Fitting a nanobody to a basic site on a tyrosine recombinase domain

A surface crowded with arginines poses a chemical problem. Their charges invite acidic partners, but water competes for salt bridges, and buried polar groups need well-placed hydrogen bonds. The site here mixes arginines with histidines, serines and an N-terminal loop, and belongs to a Tyr recombinase domain-containing protein from Cyanobacteriota. The binder is a nanobody (VHH). All structures and binding outcomes are computational estimates, and none has been measured.

Target sequence: MSTNGQAKVLTHDEIARLFAAMGSPRDRALFGILLYGGLRVSEGISLRPGDIKGDVLVLPAKATKGKLATRQIDIHPRLAALLAAYDNGGAEYLFPGRHGRGRLARSSADWLLDQVLAYAGLDGLGISTHSFRRTALTNLSNAGVPLRVIQEISGHRSLASLQRYLEVSPEQKKKAIAALTY

Starting nanobody: QVQLVESGGGSVQAGGSLRLSCAASGSISSFYEMAWFRQAPGKGREGVAVITKSGTTFDAVKGRFTISQDNAKNTLYLQMNSLKPEDTAMYYCAAAKKGNGGLEEEDDGAADYWGQGTQVTVSS

Computed backbone of the complex, before any changes:
Amino acid sequence: MSTNGQAKVLTHDEIARLFAAMGSPRDRALFGILLYGGLRVSEGISLRPGDIKGDVLVLPAKATKGKLATRQIDIHPRLAALLAAYDNGGAEYLFPGRHGRGRLARSSADWLLDQVLAYAGLDGLGISTHSFRRTALTNLSNAGVPLRVIQEISGHRSLASLQRYLEVSPEQKKKAIAALTY
Amino acid sequence: QVQLVESGGGSVQAGGSLRLSCAASGSISSFYEMAWFRQAPGKGREGVAVITKSGTTFDAVKGRFTISQDNAKNTLYLQMNSLKPEDTAMYYCAAAKKGNGGLEEEDDGAADYWGQGTQVTVSS
Repeated sequence: MSTNGQAKVLTHDEIARLFAAMGSPRDRALFGILLYGGLRVSEGISLRPGDIKGDVLVLPAKATKGKLATRQIDIHPRLAALLAAYDNGGAEYLFPGRHGRGRLARSSADWLLDQVLAYAGLDGLGISTHSFRRTALTNLSNAGVPLRVIQEISGHRSLASLQRYLEVSPEQKKKAIAALTY
Repeated sequence: QVQLVESGGGSVQAGGSLRLSCAASGSISSFYEMAWFRQAPGKGREGVAVITKSGTTFDAVKGRFTISQDNAKNTLYLQMNSLKPEDTAMYYCAAAKKGNGGLEEEDDGAADYWGQGTQVTVSS
């Protein structure tokens, strides 16, 4: 369970068990987008099929200083496979609501994950729909991705919001020095 | 339905302090997350501080702001110290009935209730 009320960061084994427990291509595509794109849940449920442009996911951004900025995320090969397996039936939203109307409600996305967690035996651990985004950003940081790059992927407006990802392990420091080649 | 009303905004000199309050018309103990967001003119709304049902807090301004709540008074607070001109913004109170870490991750779509905001202006 989350010790401080935050969404839990998923382990490799938990990710594998969760996706194995998902009963439909829709669920795997939805949570796959959150995991491989680092999206907020509200962003994921608001996607339209036209937001997928080739191998790039394009997210509209809110106005900033009178300019609209879009956020683009390359589609990971494993996400591409999950999306290819999913047919939204021609609906307006990538993940339509009940009876094909509108978009999937936020509460429905939460409920879907709750069912998967119960089936996988992972309930009670603090895993929530935002665990996928938190896991994506944590894994990017652990892989040594520069924070400025993580910010562009995540859509955070302030680097201060990313402070939890600034800690550096001894392994990361050693790997960084080894990259100095001339 | 819960209404949130912010107060305590105003004008202050750089280096000063303000305390914002967010009064709720119903019990705040049932919310999984409560948060303060802010929006400067021409900018997107950004998260400032979050408090969860367990009392865990997070802030985005390097310890200058402290979020707290008083469940008996159904009030959320933001103590703002060492204010800078860049803190000038409209400040909003937000609450989420179901906890999924959304407000902590700056997912303002996770909020079920919003206040109308209180203006904070910090002059140099």

Numbering runs sequentially along each chain and follows no antibody scheme. The nanobody makes most of its starting contacts through its CDR3 loop. Every edit is in the binder, and each variant is made from the running best and compared with it.

The first variant changes N to W at position 100 in CDR3, and predicted binding is reduced. Binder N100 hydrogen-bonds to target R106 and D110, and through its backbone to target S128 and H130. The variant cannot be placed reliably, but a bulky indole probably suits this polar spot poorly.

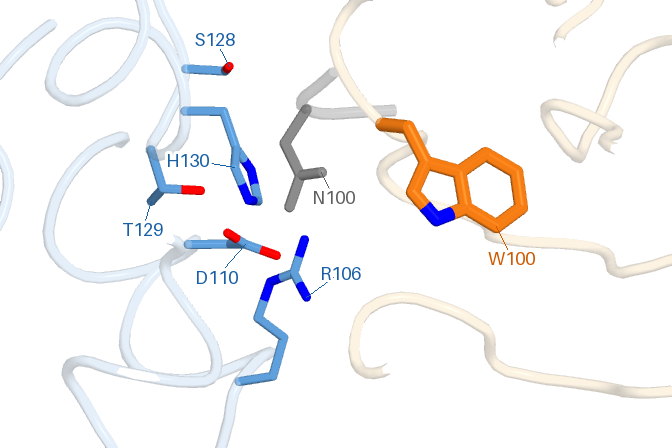
N to W at position 100, laid onto the earlier pose near target R106, D110, S128 and H130, with the old side chain gray, the new one orange and target residues blue. In every panel, a dashed line is a polar contact in that particular model; some don't hold up in repeat predictions, and the text doesn't count them.

With D to Q at position 107, also in CDR3, the modelled interaction gets weaker. The aspartate lies against target R40 and H130 and hydrogen-bonds to S42, H130 and the backbone of V41 and S42. Glutamine is longer and neutral, and either difference could spoil that fit, though its own placement is uncertain.

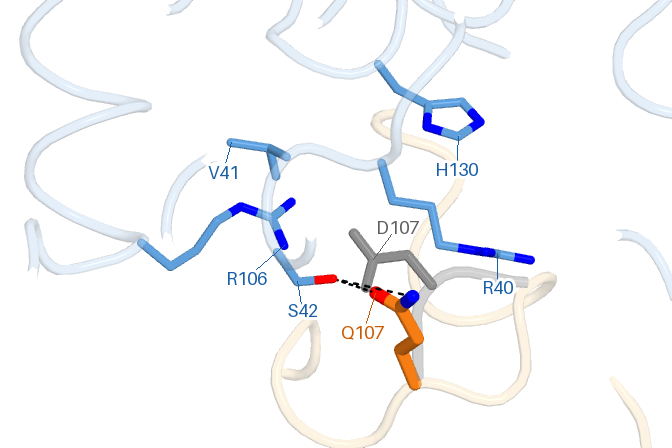
D to Q at position 107, with target R40, V41, S42 and H130.

Changing G to I at position 101 is predicted to destabilize the complex. This CDR3 glycine only grazes target A7, S128 and H130. No dependable model of the variant emerges; the loop may need glycine's flexibility or lack room for a side chain.

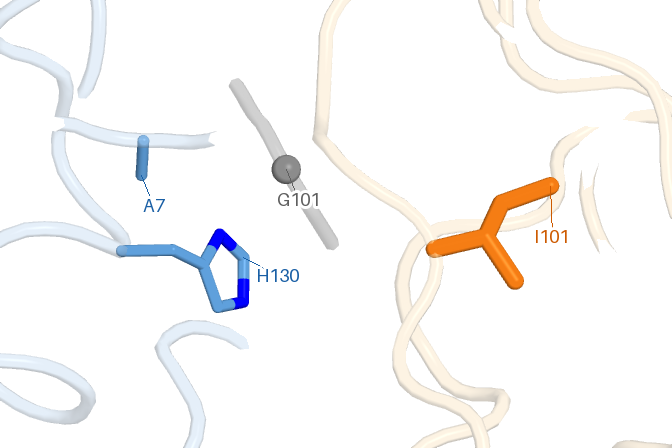
G to I at position 101, laid onto the earlier pose near target A7 and H130.

Predicted affinity decreases with N to I at position 100, and the binding geometry is unresolved. Isoleucine is much smaller than tryptophan but is also hydrophobic, which suggests that the spot beside target S128 and H130 prefers a polar side chain.

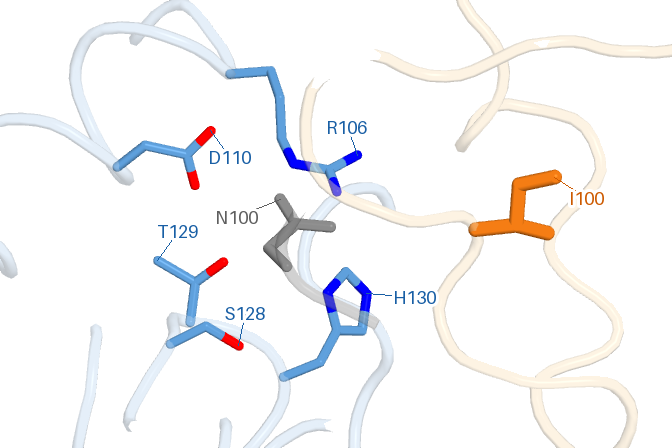
N to I at position 100, laid onto the earlier pose near target R106, D110, S128 and H130.

The edit D to E at position 107 is expected to reduce affinity. It leaves no trustworthy pose, despite keeping the charge. Taken with glutamine, this points to length: an extra methylene probably carries the carboxylate past its hydrogen-bond partners at target V41 and S42.

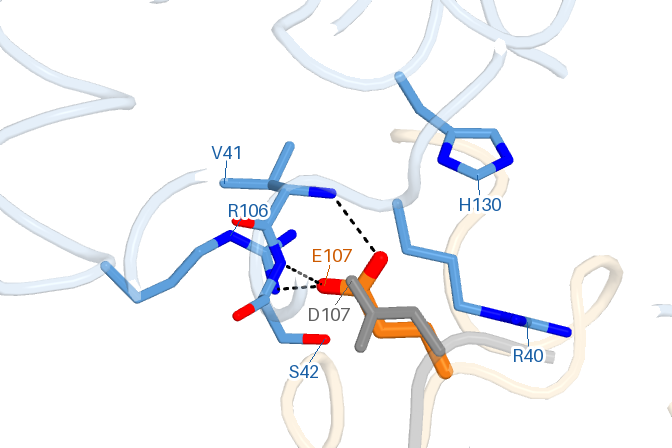
D to E at position 107, with target R40, V41, S42 and H130.

After S to G at position 54 in CDR2, predicted binding is essentially unchanged. Both residues just brush target N4. Binder T52 gains a hydrogen bond to the N4 backbone, while binder K43 nears the like charge of target R157, and these may offset each other. The edit is not kept.

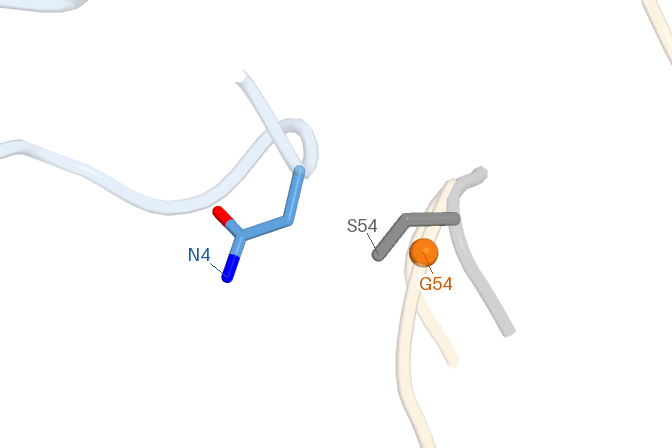
S to G at position 54 near target N4, with the old binder laid onto the new pose.

One variant combines Y to F at position 32, N to G at position 100 and D to E at position 107, and the modelled interaction gets weaker. Binder Y32, in CDR1, had rested on target G5, and the new contacts cannot be established. Glutamate at 107 is unfavorable alone, so the other edits cannot be judged.

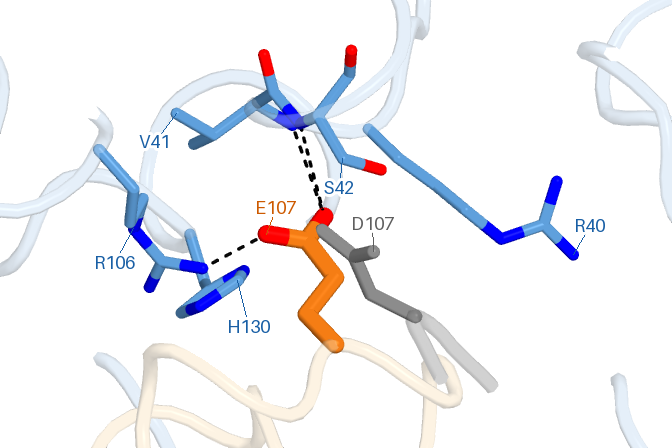
D to E at position 107, with target R40, V41, S42 and R106.

F to S at position 58 in CDR2 leaves predicted affinity about the same. The ring only skims target S161 and R164, and serine retains a faint contact with R164. In this design the ring apparently contributes little. Phenylalanine stays.

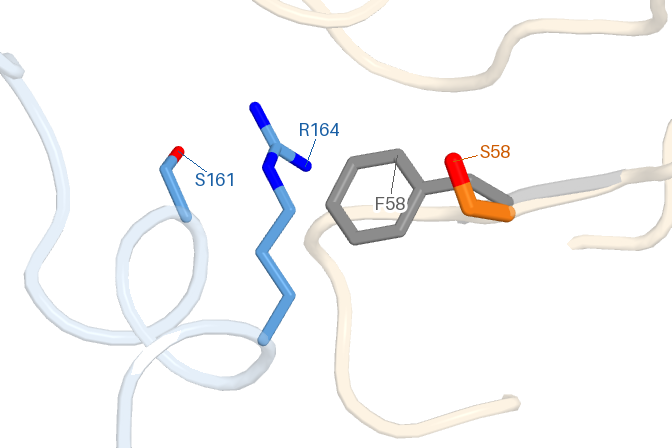
F to S at position 58, with target S161 and R164.

Together, G to L at position 102, D to L at position 107 and G to R at position 109 are predicted to destabilize the complex. These CDR3 glycines had sat lightly against the target, G102 by H130 and G109 by S42 and R106. Added bulk, lost aspartate hydrogen bonds and a positive charge near target R106 are all plausible causes, with no reliable structure to separate them.

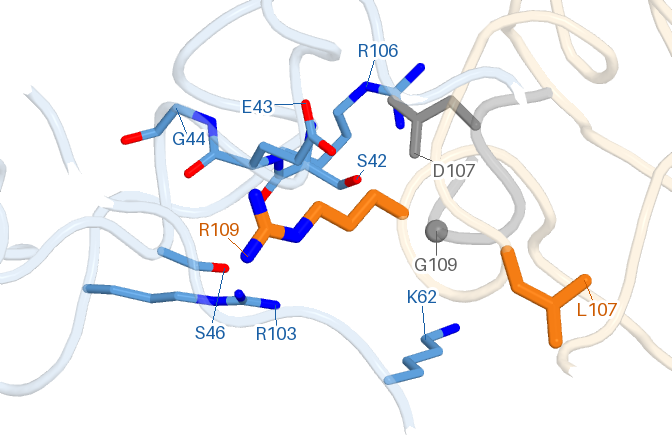
D to L at position 107 and G to R at position 109, laid onto the earlier pose near target S42, K62 and R106.

Predicted binding holds steady with T to H at position 56 in CDR2. Threonine is in marginal contact with target N4, whereas histidine leans on target Q6 and hydrogen-bonds to it. The contacts do not explain why this brings no gain. The starting design remains the running best.

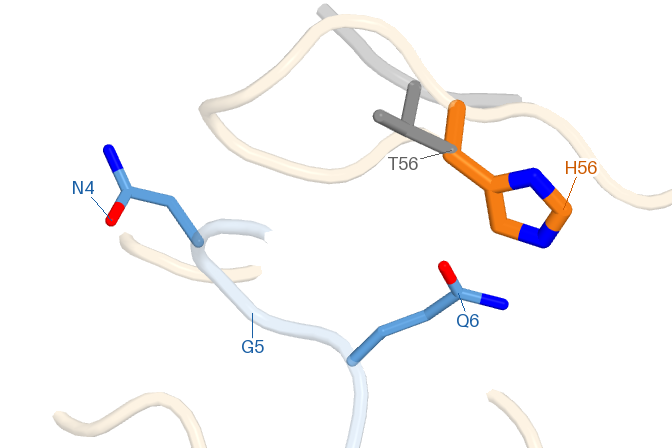
T to H at position 56, with target N4, G5 and Q6.

With E to Y at position 104 in CDR3, predicted affinity increases. Glutamate had a hydrogen bond to target Q6 and a salt bridge to R134. Tyrosine gives these up, lies against Q6 and R164, and forms a backbone hydrogen bond to R164. Aromatic rings pair well with arginine, which may outweigh the lost charge.

Other contacts shift too. Binder F58 now meets target Q163, binder N100 rests on H130, and binder E105 trades its R40 backbone bond and H130 contact for contact with Y165. Binder K98 loses its salt bridge to target D114. This variant becomes the running best.

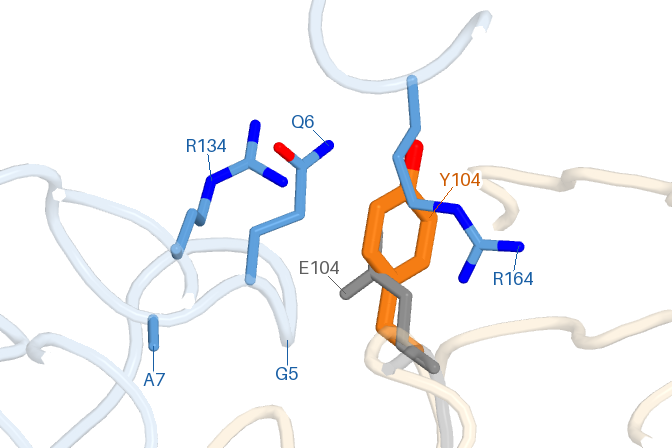
E to Y at position 104, with target Q6, R134 and R164.

Combining T to H at position 52, F to E at position 58 and D to Y at position 107 is expected to reduce affinity sharply. The edits replace a CDR2 threonine bonded to the target N4 backbone, a ring now settled against target S161, Q163 and R164, and the aspartate at target S42. The resulting arrangement is unclear, and no single edit can be blamed.

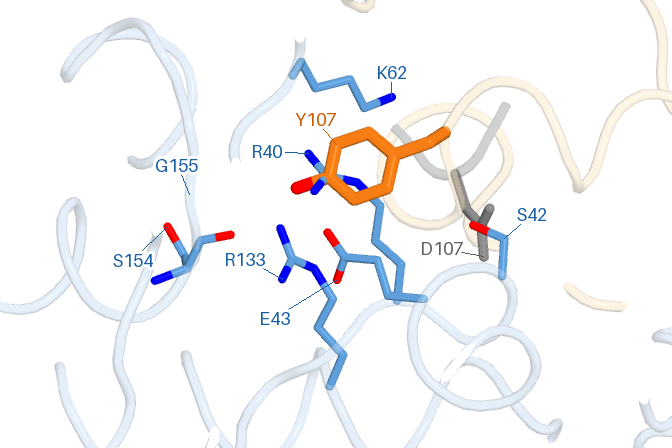
D to Y at position 107, laid onto the earlier pose near target R40, S42 and K62.

For F to D at position 58, predicted binding is reduced. Aspartate forms a salt bridge with target R164 but loses the ring's broad contact with S161, Q163 and R164. That packing seems worth more than the ion pair. Serine was tolerated earlier, but the ring then made only light contact, so its value may depend on binder Y104.

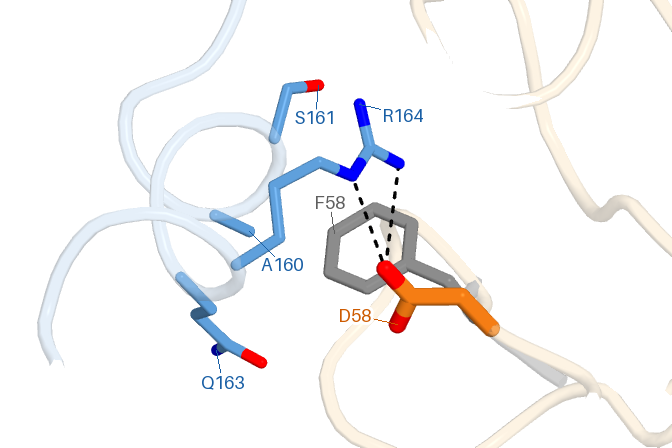
F to D at position 58, with target S161, Q163 and R164.

The modelled interaction gets much weaker with S to L at position 54, E to Q at position 106 and D to Q at position 108. In the running best, binder E106 hydrogen-bonds to target S161 and forms a salt bridge with R164, while binder D108 sits at the edge of target S42 and K62. Neutralizing these CDR3 acids beside a basic surface is a likely cost, but the pose is uncertain and the leucine near target N4 could contribute.

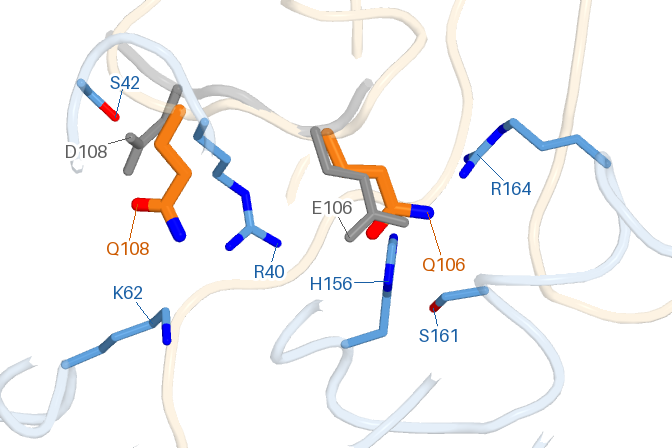
E to Q at position 106 and D to Q at position 108, with target R40, S42, K62 and R164.

T to S at position 56, Y to F at position 104 and E to P at position 106 together bring a large drop in predicted affinity. Proline removes both a charge and a backbone NH where binder E106 had a backbone hydrogen bond to target R40. That makes it a suspect, but without a credible model the milder edits near target Q6 cannot be cleared.

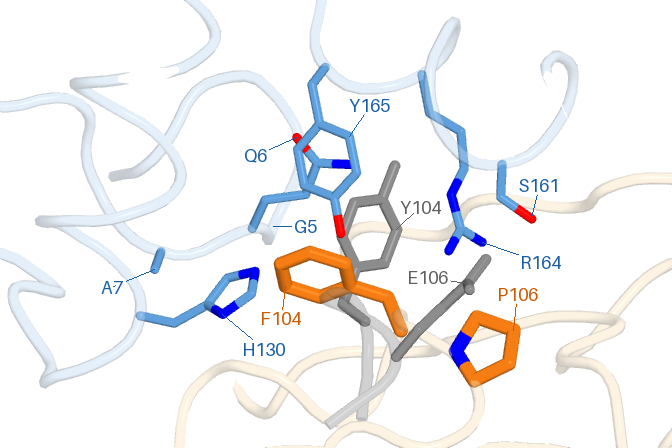
Y to F at position 104 and E to P at position 106, with target Q6, S161, R164 and Y165.

N to T at position 100 is predicted to stabilize the complex. In the running best, the asparagine rests on target H130 and bonds through its backbone to S128. Threonine keeps that bond, nestles against S128 and hydrogen-bonds to H130. It is branched like isoleucine, so its smaller size and hydroxyl may make the difference, although isoleucine was tried before Y104 was present. The edit joins the running best.

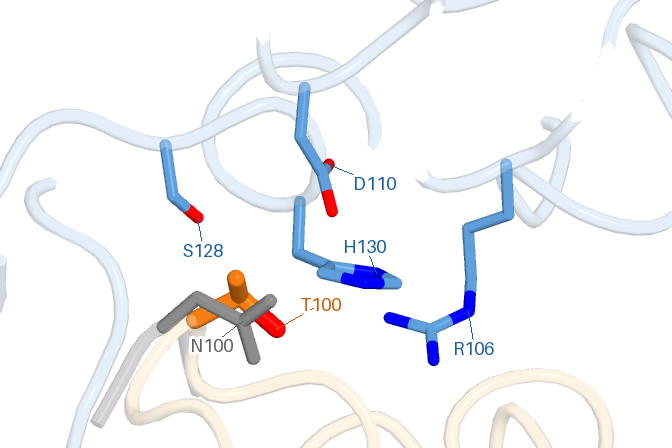
N to T at position 100, with target R106, D110, S128 and H130.

With K to T at position 98, G to N at position 99 and E to D at position 106, all in CDR3, predicted binding is improved. Binder T98 hydrogen-bonds to target R106, where lysine had been paired with target D110. Binder N99 turns a glancing contact with target M1 into a closer one. Binder D106 keeps the backbone bond to target R40 and exchanges S161 and R164 for a salt bridge with R40 and contact with H156. The edits share the credit, and all are kept.

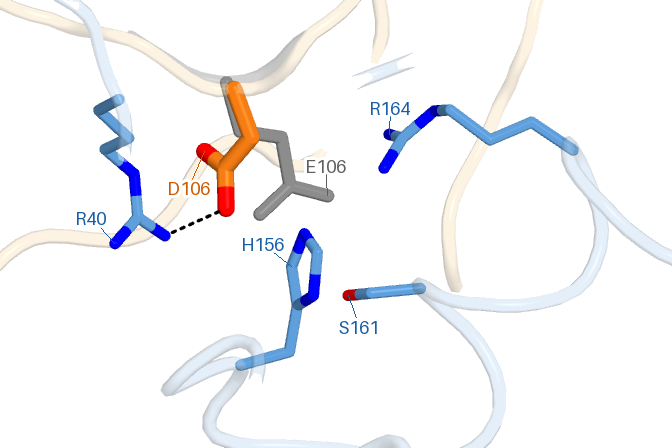
E to D at position 106, with target R40, H156, S161 and R164.

That variant is the best overall, with a confidently modelled interface and predicted binding far stronger than at the start. It carries T98, N99, T100, Y104 and D106.

Final nanobody: QVQLVESGGGSVQAGGSLRLSCAASGSISSFYEMAWFRQAPGKGREGVAVITKSGTTFDAVKGRFTISQDNAKNTLYLQMNSLKPEDTAMYYCAAAKTNTGGLYEDDDGAADYWGQGTQVTVSS

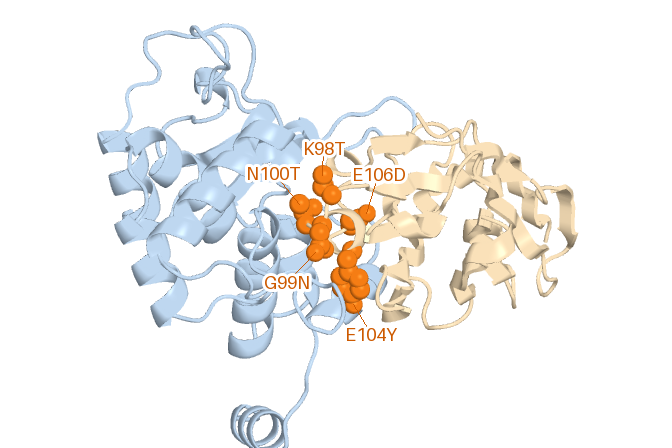
The final complex, with the target pale blue, the binder pale orange and side chains that differ from the start as orange spheres.

The predictions favor an interface carried by CDR3, with charge placed selectively. Binder position 107 prefers a short aspartate that hydrogen-bonds at target V41 and S42. Acids at binder 105 and 106 pair with target R134 and R40 in the final model, though neither is tested alone. Beside target R164, aromatic residues fare better than acids, with tyrosine at binder 104 and phenylalanine at 58. Position 100 favors a small polar residue such as threonine next to target S128, while T98 and N99 are supported only as a group with D106.

The predictions argue against large hydrophobic side chains at binder 100 and 101, lengthening the side chain at 107, and adding an acid merely because an arginine is near. The single edits at binder 54 and 56, facing the target's N-terminal loop, make little predicted difference.